Q: The target is a GntR family transcriptional regulator from Actinomycetes, possibly just one domain of it: MVSADEADTRIPPSRRRSTRVPLADKVHDMLLVQFMNGKRPPGQRLNIDKLSRELDLSPTPVREALARLEHTGFVRREALRGYEVAPLLSPTEIVQLMEARLLLEPTLASEATTRATPEFLGELEETIDVMEKVGEEVADGEALRQCWLADESFHALISRQAENLFIERAYQSIGGQLQRFRLIGEAGVSHAHSAAQEHRRIYEALSAGNAEEAAARMRQHIESAKRRTLEDEKAAQEAQQSTTD

The starting design is a 63-residue minibinder: ETIEDKIIKKYAQKLYEQGGEVTDEFVADLRDEMKANGFDDKDVRLALPLVIILGEIKARAAQ

Here is the predicted structure of the unmutated complex.
């Protein structure tokens, strides 16, 4: 129960305002942007001391950011090599990721439907609106980042609304969902439009209180996401030269 | 350190010094400097979120 930022539900806002978003979260966000826009490609080494000097920060927030990225699968620690940007998922791993999503997310959508509130539906629609706007304003990196965050938020909102603690935790443990944005980079606009349309169809079933339809549309969305991600992986593989810096 | 990295750091510092507000003028200045150094519109669009996040990092590190 304890609210993330509060000791109790009625703590005054002034006490909450003295709590800052950790600097490690900002370092984490910066590294993610660099991974998504290709400034730090898969396999690039990530040295804590070098990053600390580049950012003019102590090593502590850098270390915390890397640990969080490792936990979620964006960074890996290799024996004798230290940290590096995680490789893109193989076609087999993409299929396995989508199978895990198909096991979890349709159920979460069904359960979220039975608990939908006007507040939840409003937040959910806002994530869809963001993705639709990005599709109209072809891709700066901030627009792609906002689309990526909106996509993540759409699914996270549904997962939380379902109020199934262990399914939510299982869903949160699935890494690599952002791999499609790393693969598509500059071409992400067309996929953002397709995903937004699919998200809106799920939203409509949730709004109508139709739990069975919400689950079915979530399944259809994940199957479409699988197809798009595999196509992007294949295109990236065909275009790739072996490059090391 | 690349020229692009130097520009990003410069504008992150500038953003921090002006209180963190991303105005149309700020974005235009960044674009103009990057284009003057041979970067295209795609490069500018990819640089902006890094400028913003680095400016926020500087603000918090200074506190």
């Amino acid at each position: 129960m304890v609210s993330a930022d509060e000791a109790d539900t009625r703590i005054p806002p002034s006490r909450r305002r003295s709590t800052r978003v950790p600097l490690a979260d900002k370092v984490h966000d910066m590294l993610l942007v660099q991974f998504m826009n290709g400034k730090r490609p898969p396999g690039q080494r990530l040295n804590i001391d070098k990053l600390s000097r580049e950012l003019d920060l102590s090593p502590t927030p850098v270390r915390e950011a890397l640990a969080r990225l490792e936990h979620t699968g964006f960074v890996r620690r290799e024996a004798l090599r230290g940290y590096e940007v995680a490789p893109l998922l193989s076609p087999t791993e993409i299929v396995q990721l989508m199978e895990a999503r198909l096991l979890l997310e349709p159920t979460l959508a069904s359960e979220a439907t039975t608990r939908a509130t006007p507040e939840f539906l409003g937040e959910l629609e806002e994530t869809i609106d963001v993705m639709e706007k990005v599709g109209e304003e072809v891709a700066d990196g901030e627009a792609l980042r906002q689309c990526w965050l909106a996509d993540e938020s759409f699914h996270a909102l549904i997962s939380r609304q379902a109020e199934n603690l262990f399914i939510e935790r299982a869903y949160q443990s699935i890494g690599g969902q952002l791999q499609r944005f790393r693969l598509i980079g500059e071409a992400g606009v067309s996929h953002a439009h397709s995903a937004a349309q699919e998200h809106r169809r799920i939203y409509e079933a949730l709004s109508a209180g139709n739990a069975e339809e919400a689950a079915a549309r979530m399944r259809q969305h994940i199957e479409s996401a699988k197809r798009r991600t595999l196509e992007d992986e294949k295109a990236a593989q065909e275009a790739q030269q072996s490059t090391t810096d | 350190e690349t020229i692009e990295d130097k520009i990003i750091k410069k504008y992150a510092q500038k953003l921090y010094e002006q209180g963190g507000e991303v105005t149309d003028e700020f974005v235009a200045d960044l674009r103009d400097e990057m284009k003057a150094n041979g970067f295209d519109d795609k490069d500018v669009r990819l640089a902006l979120p890094l400028v913003i996040i680095l400016g926020e990092i500087k603000a918090r590190a200074a506190q």

What is the site like?

A: It is mostly helical, with nonpolar target residues such as Leu23, Met30 and Val33 among polar ones such as Lys26, Gln34 and Asn37. Target Lys39 and the stretch from Asp140 to Arg145 also take part. The binder approaches mainly with its third helix. All structures and outcomes here are computed, and none has been tested by experiment.

Q: Call the best design so far the template. What does the first round, L46S+P49Y, do to it?

A: Binder Leu46 rests against target Asn37, and binder Pro49 against target Gly141 and Glu142. Predicted affinity falls. The variant cannot be placed reliably, and neither mutation can be blamed alone.

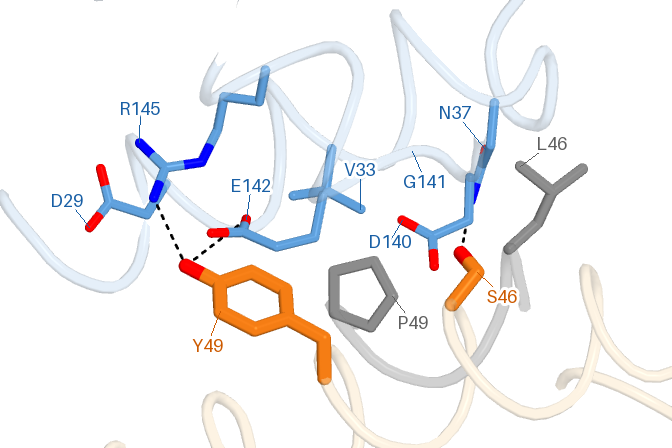
L46S+P49Y near target Asn37, Gly141 and Glu142, with old side chains gray, new ones orange and target residues blue. In every panel, a dashed line is a polar contact in that particular model; the text goes by what most predictions agree on, which may be fewer bonds.

Q: What about D5Y+P49R?

A: Along with the proline, this replaces binder Asp5, which forms a salt bridge with target Lys39. Predicted affinity falls sharply, and no dependable pose emerges. The missing charge pair, the bulky arginine or both may be responsible.

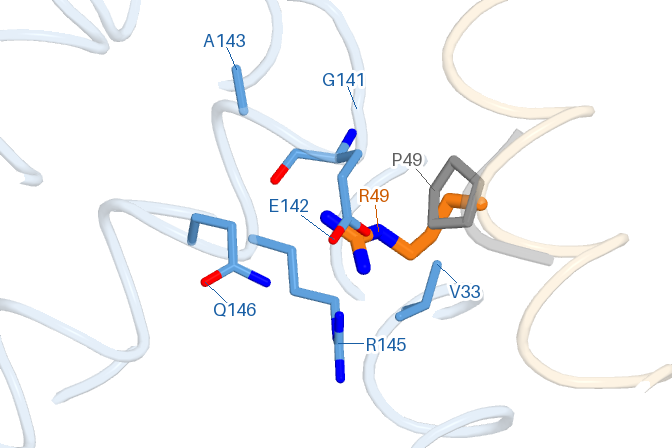
P49R laid onto the template's pose, near target Val33, Glu142 and Arg145.

Q: And L50Q?

A: Binder Leu50 lies against target Val33, Gln34 and Lys39. Predicted affinity rises greatly, making this the template. Gln50 touches target Met30 and hydrogen-bonds to Gln34 and Lys39, so it probably satisfies polar groups that leucine cannot. Elsewhere, binder Arg45 gains a salt bridge to target Glu186, while binder Glu4 loses one to target Lys39.

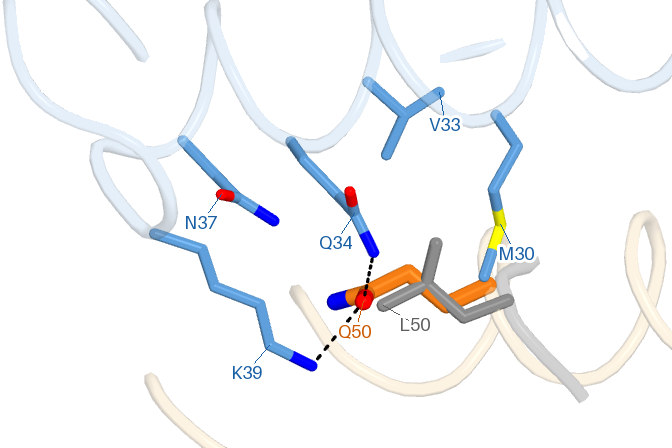
L50Q among target Met30, Val33, Gln34 and Lys39.

Q: How does K42N+R45M fare?

A: Both old residues contact target Glu186, and Arg45 also runs along target Ala139 to Gly141, with a hydrogen bond between its backbone and the glycine's. There is a large fall in predicted affinity. Asn42 has no lasting partner, and Met45 keeps only target Asp140. Removing positive charges beside an acidic patch is a plausible cause, though the two mutations are not separated.

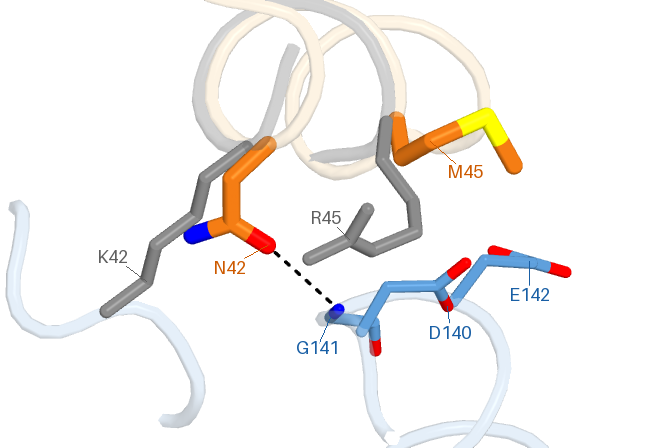
K42N+R45M near target Asp140, Gly141 and Glu142, with the old binder laid onto the new pose.

Q: What happens with E56W?

A: Binder Glu56 makes a salt bridge with target Lys26. Predicted affinity falls steeply, and the binder's placement becomes uncertain. Tryptophan cannot supply that charge pairing and may also be too large.

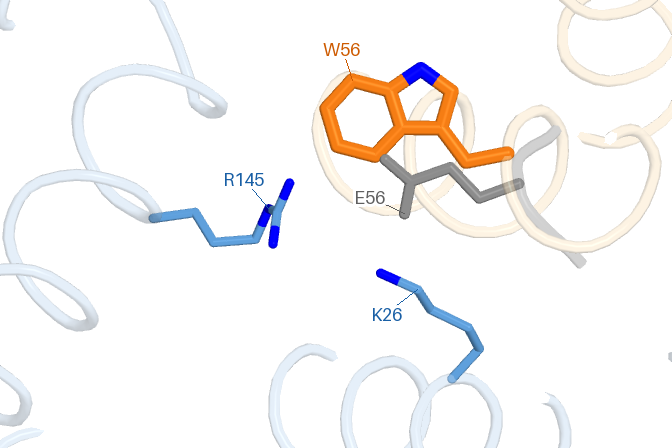
E56W laid onto the template's pose, near target Lys26 and Arg145.

Q: And with L48Y?

A: Binder Leu48 touches target Asp140 and Glu142. Predicted affinity falls a long way. Tyr48 finds no stable contact, and binder Arg45 loses its backbone hydrogen bond to target Gly141, suggesting that the ring unsettles this patch.

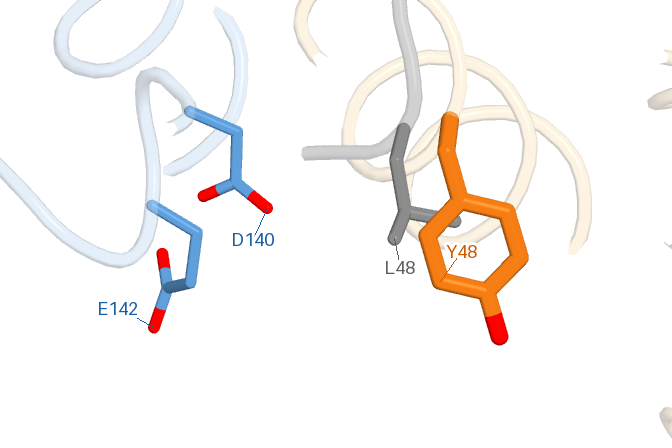
L48Y beside target Asp140 and Glu142.

Q: What does I57Q do?

A: Binder Ile57 nestles against target Lys26 and Leu57. The fall in predicted affinity is large, with no trustworthy pose. A polar amide probably suits the leucine and the lysine's hydrocarbon stem poorly.

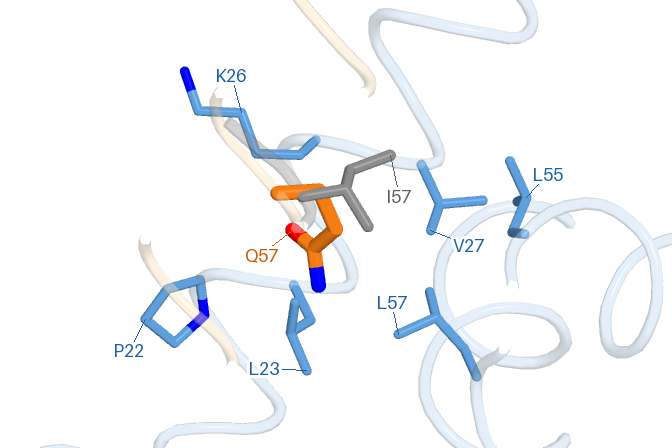
I57Q laid onto the template's pose, near target Leu23, Lys26 and Leu57.

Q: How about K9T, in the first helix?

A: Binder Lys9 only grazes target Glu54. Even so, predicted affinity falls. Thr9 has no steady partner, and binder Leu48 and Ile52 lose contact with target Asp140 and Glu142, respectively. The local contacts do not explain this.

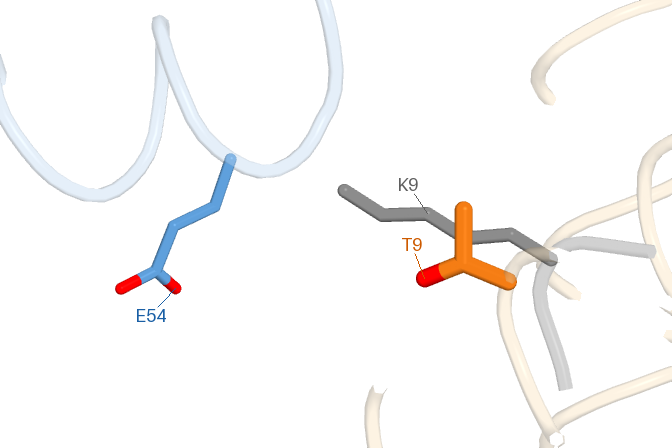
K9T near target Glu54.

Q: And K9L+R60M?

A: Besides Lys9, this replaces binder Arg60, which touches target Leu23 and sits near the like charge of target Arg17. Predicted affinity falls heavily. Leu9 still brushes target Glu54, and Met60 meets target Pro22, Leu23 and Lys26, but the binder shifts and its Arg45 loses links to target Asp140, Gly141 and Glu186. That shift may be the cost, and either mutation could cause it.

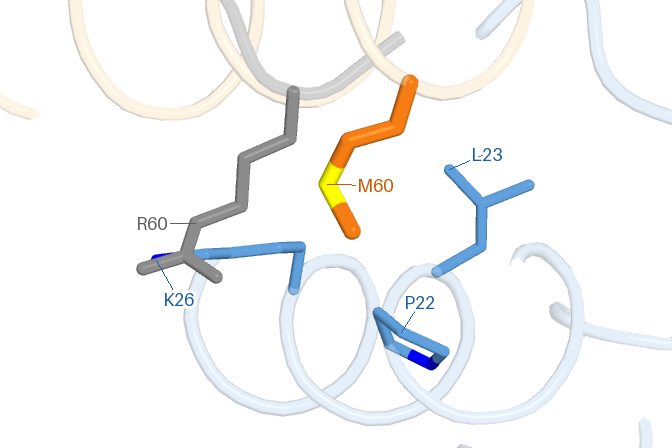
R60M beside target Pro22, Leu23 and Lys26.

Q: What comes of Q63Y?

A: Gln63, at the binder's end, has no consistent contact with the target. Predicted affinity falls. Tyr63 has none either, yet binder Arg45 loses its salt bridge to target Glu186, and binder Ile53 parts from target Arg145. Why is unclear.

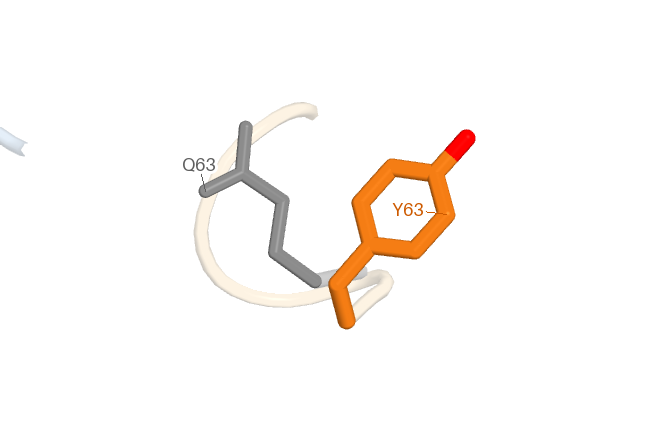
Q63Y, with the old binder laid onto the new pose.

Q: What about P49E?

A: In the template, Pro49 sits among target Val33, Gly141, Glu142 and Arg145. Predicted affinity falls sharply, leaving no reliable pose. The variants carrying tyrosine or arginine here also lose ground, so proline's compact shape may matter more than charge.

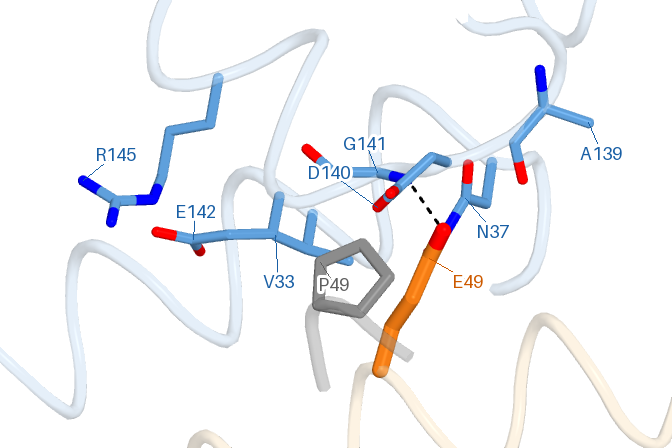
P49E among target Val33, Gly141, Glu142 and Arg145.

Q: And L48H+P49R?

A: Both old residues face the target around Glu142. This brings a large fall in predicted affinity, and the pose is again in doubt. The result fits earlier changes at both positions without isolating either.

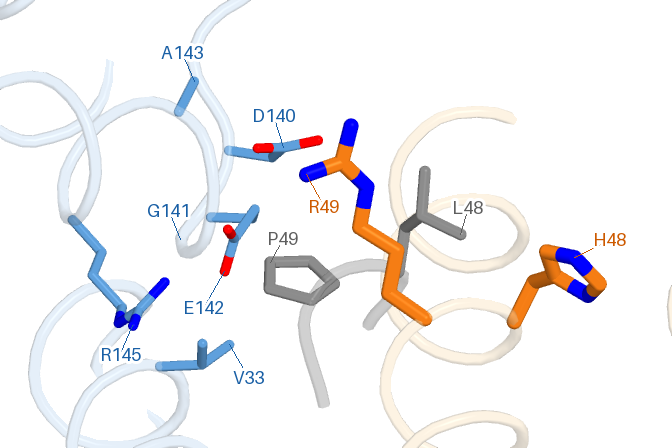
L48H+P49R near target Asp140, Glu142 and Arg145.

Q: How does R60L fare?

A: Binder Arg60 is still beside target Leu23 and near Arg17. Predicted affinity rises, and the template now carries L50Q+R60L. Leu60 lies against target Pro22, Leu23 and Lys26, although binder Arg45 loses its backbone hydrogen bond and salt bridge. Nonpolar contact and less repulsion may help, but methionine offers both too. The earlier K9L+R60M result could therefore reflect side-chain shape or K9L.

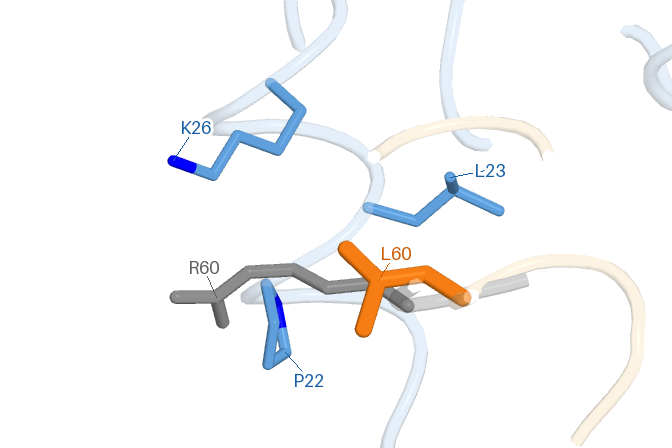
R60L beside target Pro22, Leu23 and Lys26.

Q: What does K9E do?

A: Binder Lys9 again just brushes target Glu54. Predicted affinity holds about level, and Glu9 makes no lasting contact. Since reversing the charge is tolerated here, lost charge seems an unlikely explanation for K9T.

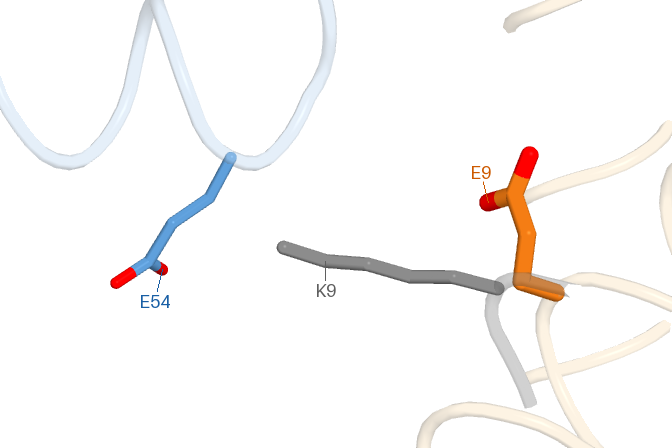
K9E near target Glu54.

Q: And E1M?

A: Binder Glu1 has no regular partner on the target. Predicted affinity is essentially unchanged, so the template stays. Met1 has no partner either, and a new hydrogen bond from binder Lys9 to the backbone of target Glu54 brings no evident benefit.

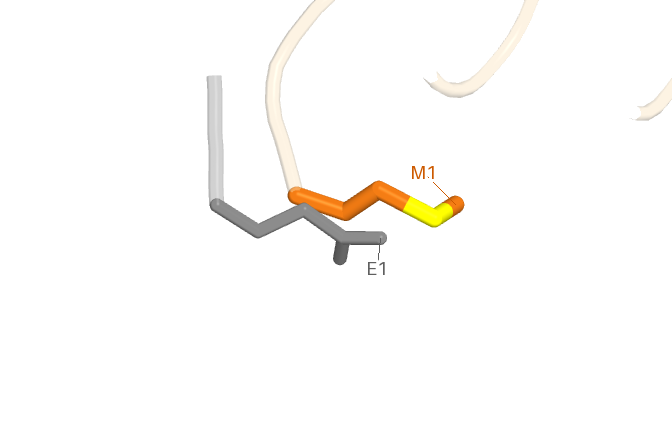
E1M, with no target residue close enough to draw.

Q: What happens with K9F+L54W?

A: Binder Lys9 and Leu54 lightly touch target Glu54 and Leu55, respectively. Predicted affinity falls steeply. Phe9 makes no stable contact, while Trp54 presses against target Met30 and Leu55, and binder Ile57 loses touch with target Val27. The large ring may disturb its neighbours' fit, but K9F could contribute.

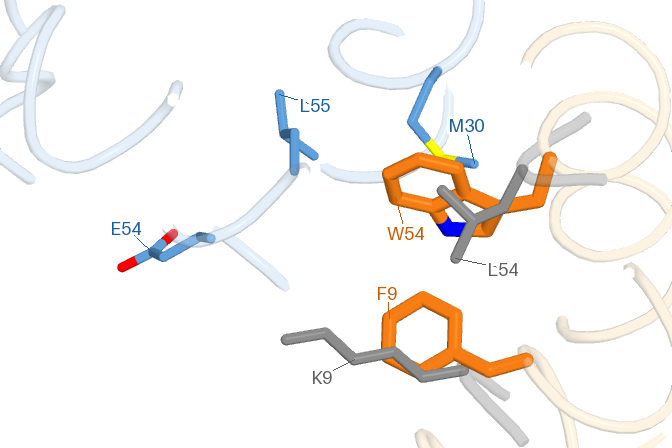
K9F+L54W near target Met30, Glu54 and Leu55.

Q: And E1M+L46Y?

A: Binder Glu1 has no steady contact, while binder Leu46 touches target Asn37 and Asp140 and hydrogen-bonds to Asn37 through its backbone. Predicted affinity rises, and both mutations join the template. The pose shifts, with Tyr46 against target Asn37 and Gly141 and Met1 still free. Binder Lys42 and Lys9 gain hydrogen bonds to the backbones of target Asn37 and Glu54, respectively. Since E1M alone changes little, the tyrosine probably drives the gain, perhaps by spanning two parts of the site.

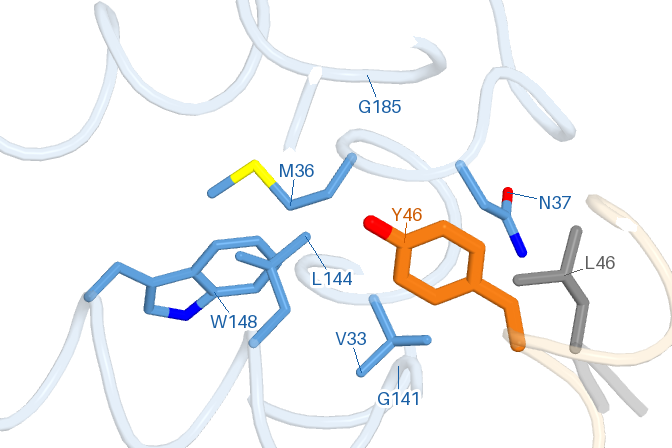
L46Y among target Met36, Asn37, Gly141 and Trp148.

Q: Which design comes out best overall?

A: The one carrying E1M+L46Y+L50Q+R60L, with a confidently modelled interface and predicted affinity far above the start: MTIEDKIIKKYAQKLYEQGGEVTDEFVADLRDEMKANGFDDKDVRYALPQVIILGEIKALAAQ

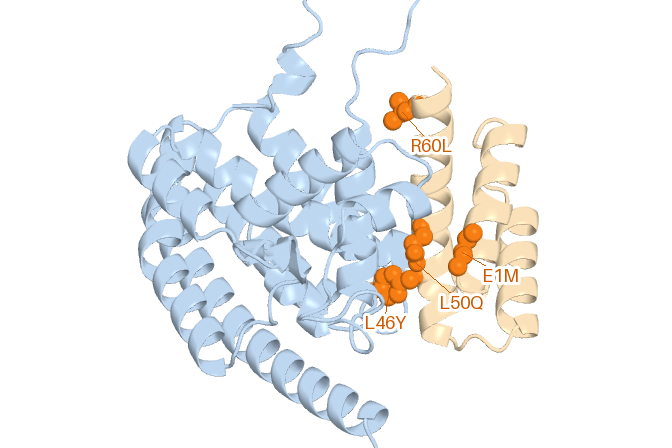
The whole final complex, with the target pale blue, the binder pale orange and side chains that differ from the start as orange spheres.

Q: So what does this target want from a binder?

A: The predictions favor a third helix that matches a mixed surface. At its centre they favor a polar Gln50, hydrogen-bonding to target Gln34 and Lys39, beside a compact Pro49, with Leu48 retained and an aromatic Tyr46 against target Asn37. Further along, they favor an acidic Glu56 paired with target Lys26, and aliphatic Ile57 and Leu60 against the target's Leu23, Lys26 and Leu57 patch. Binder Ile53 also sits in the interface but is never varied.

Basic binder residues at 42 and 45, near target Glu186 and Asp140, and an acidic one at 5, facing target Lys39, look worth keeping, though that evidence comes from paired mutations. The predictions disfavor larger or charged residues at binder position 49, bulky rings at 48, 56 and perhaps 54, and a polar amide at 57.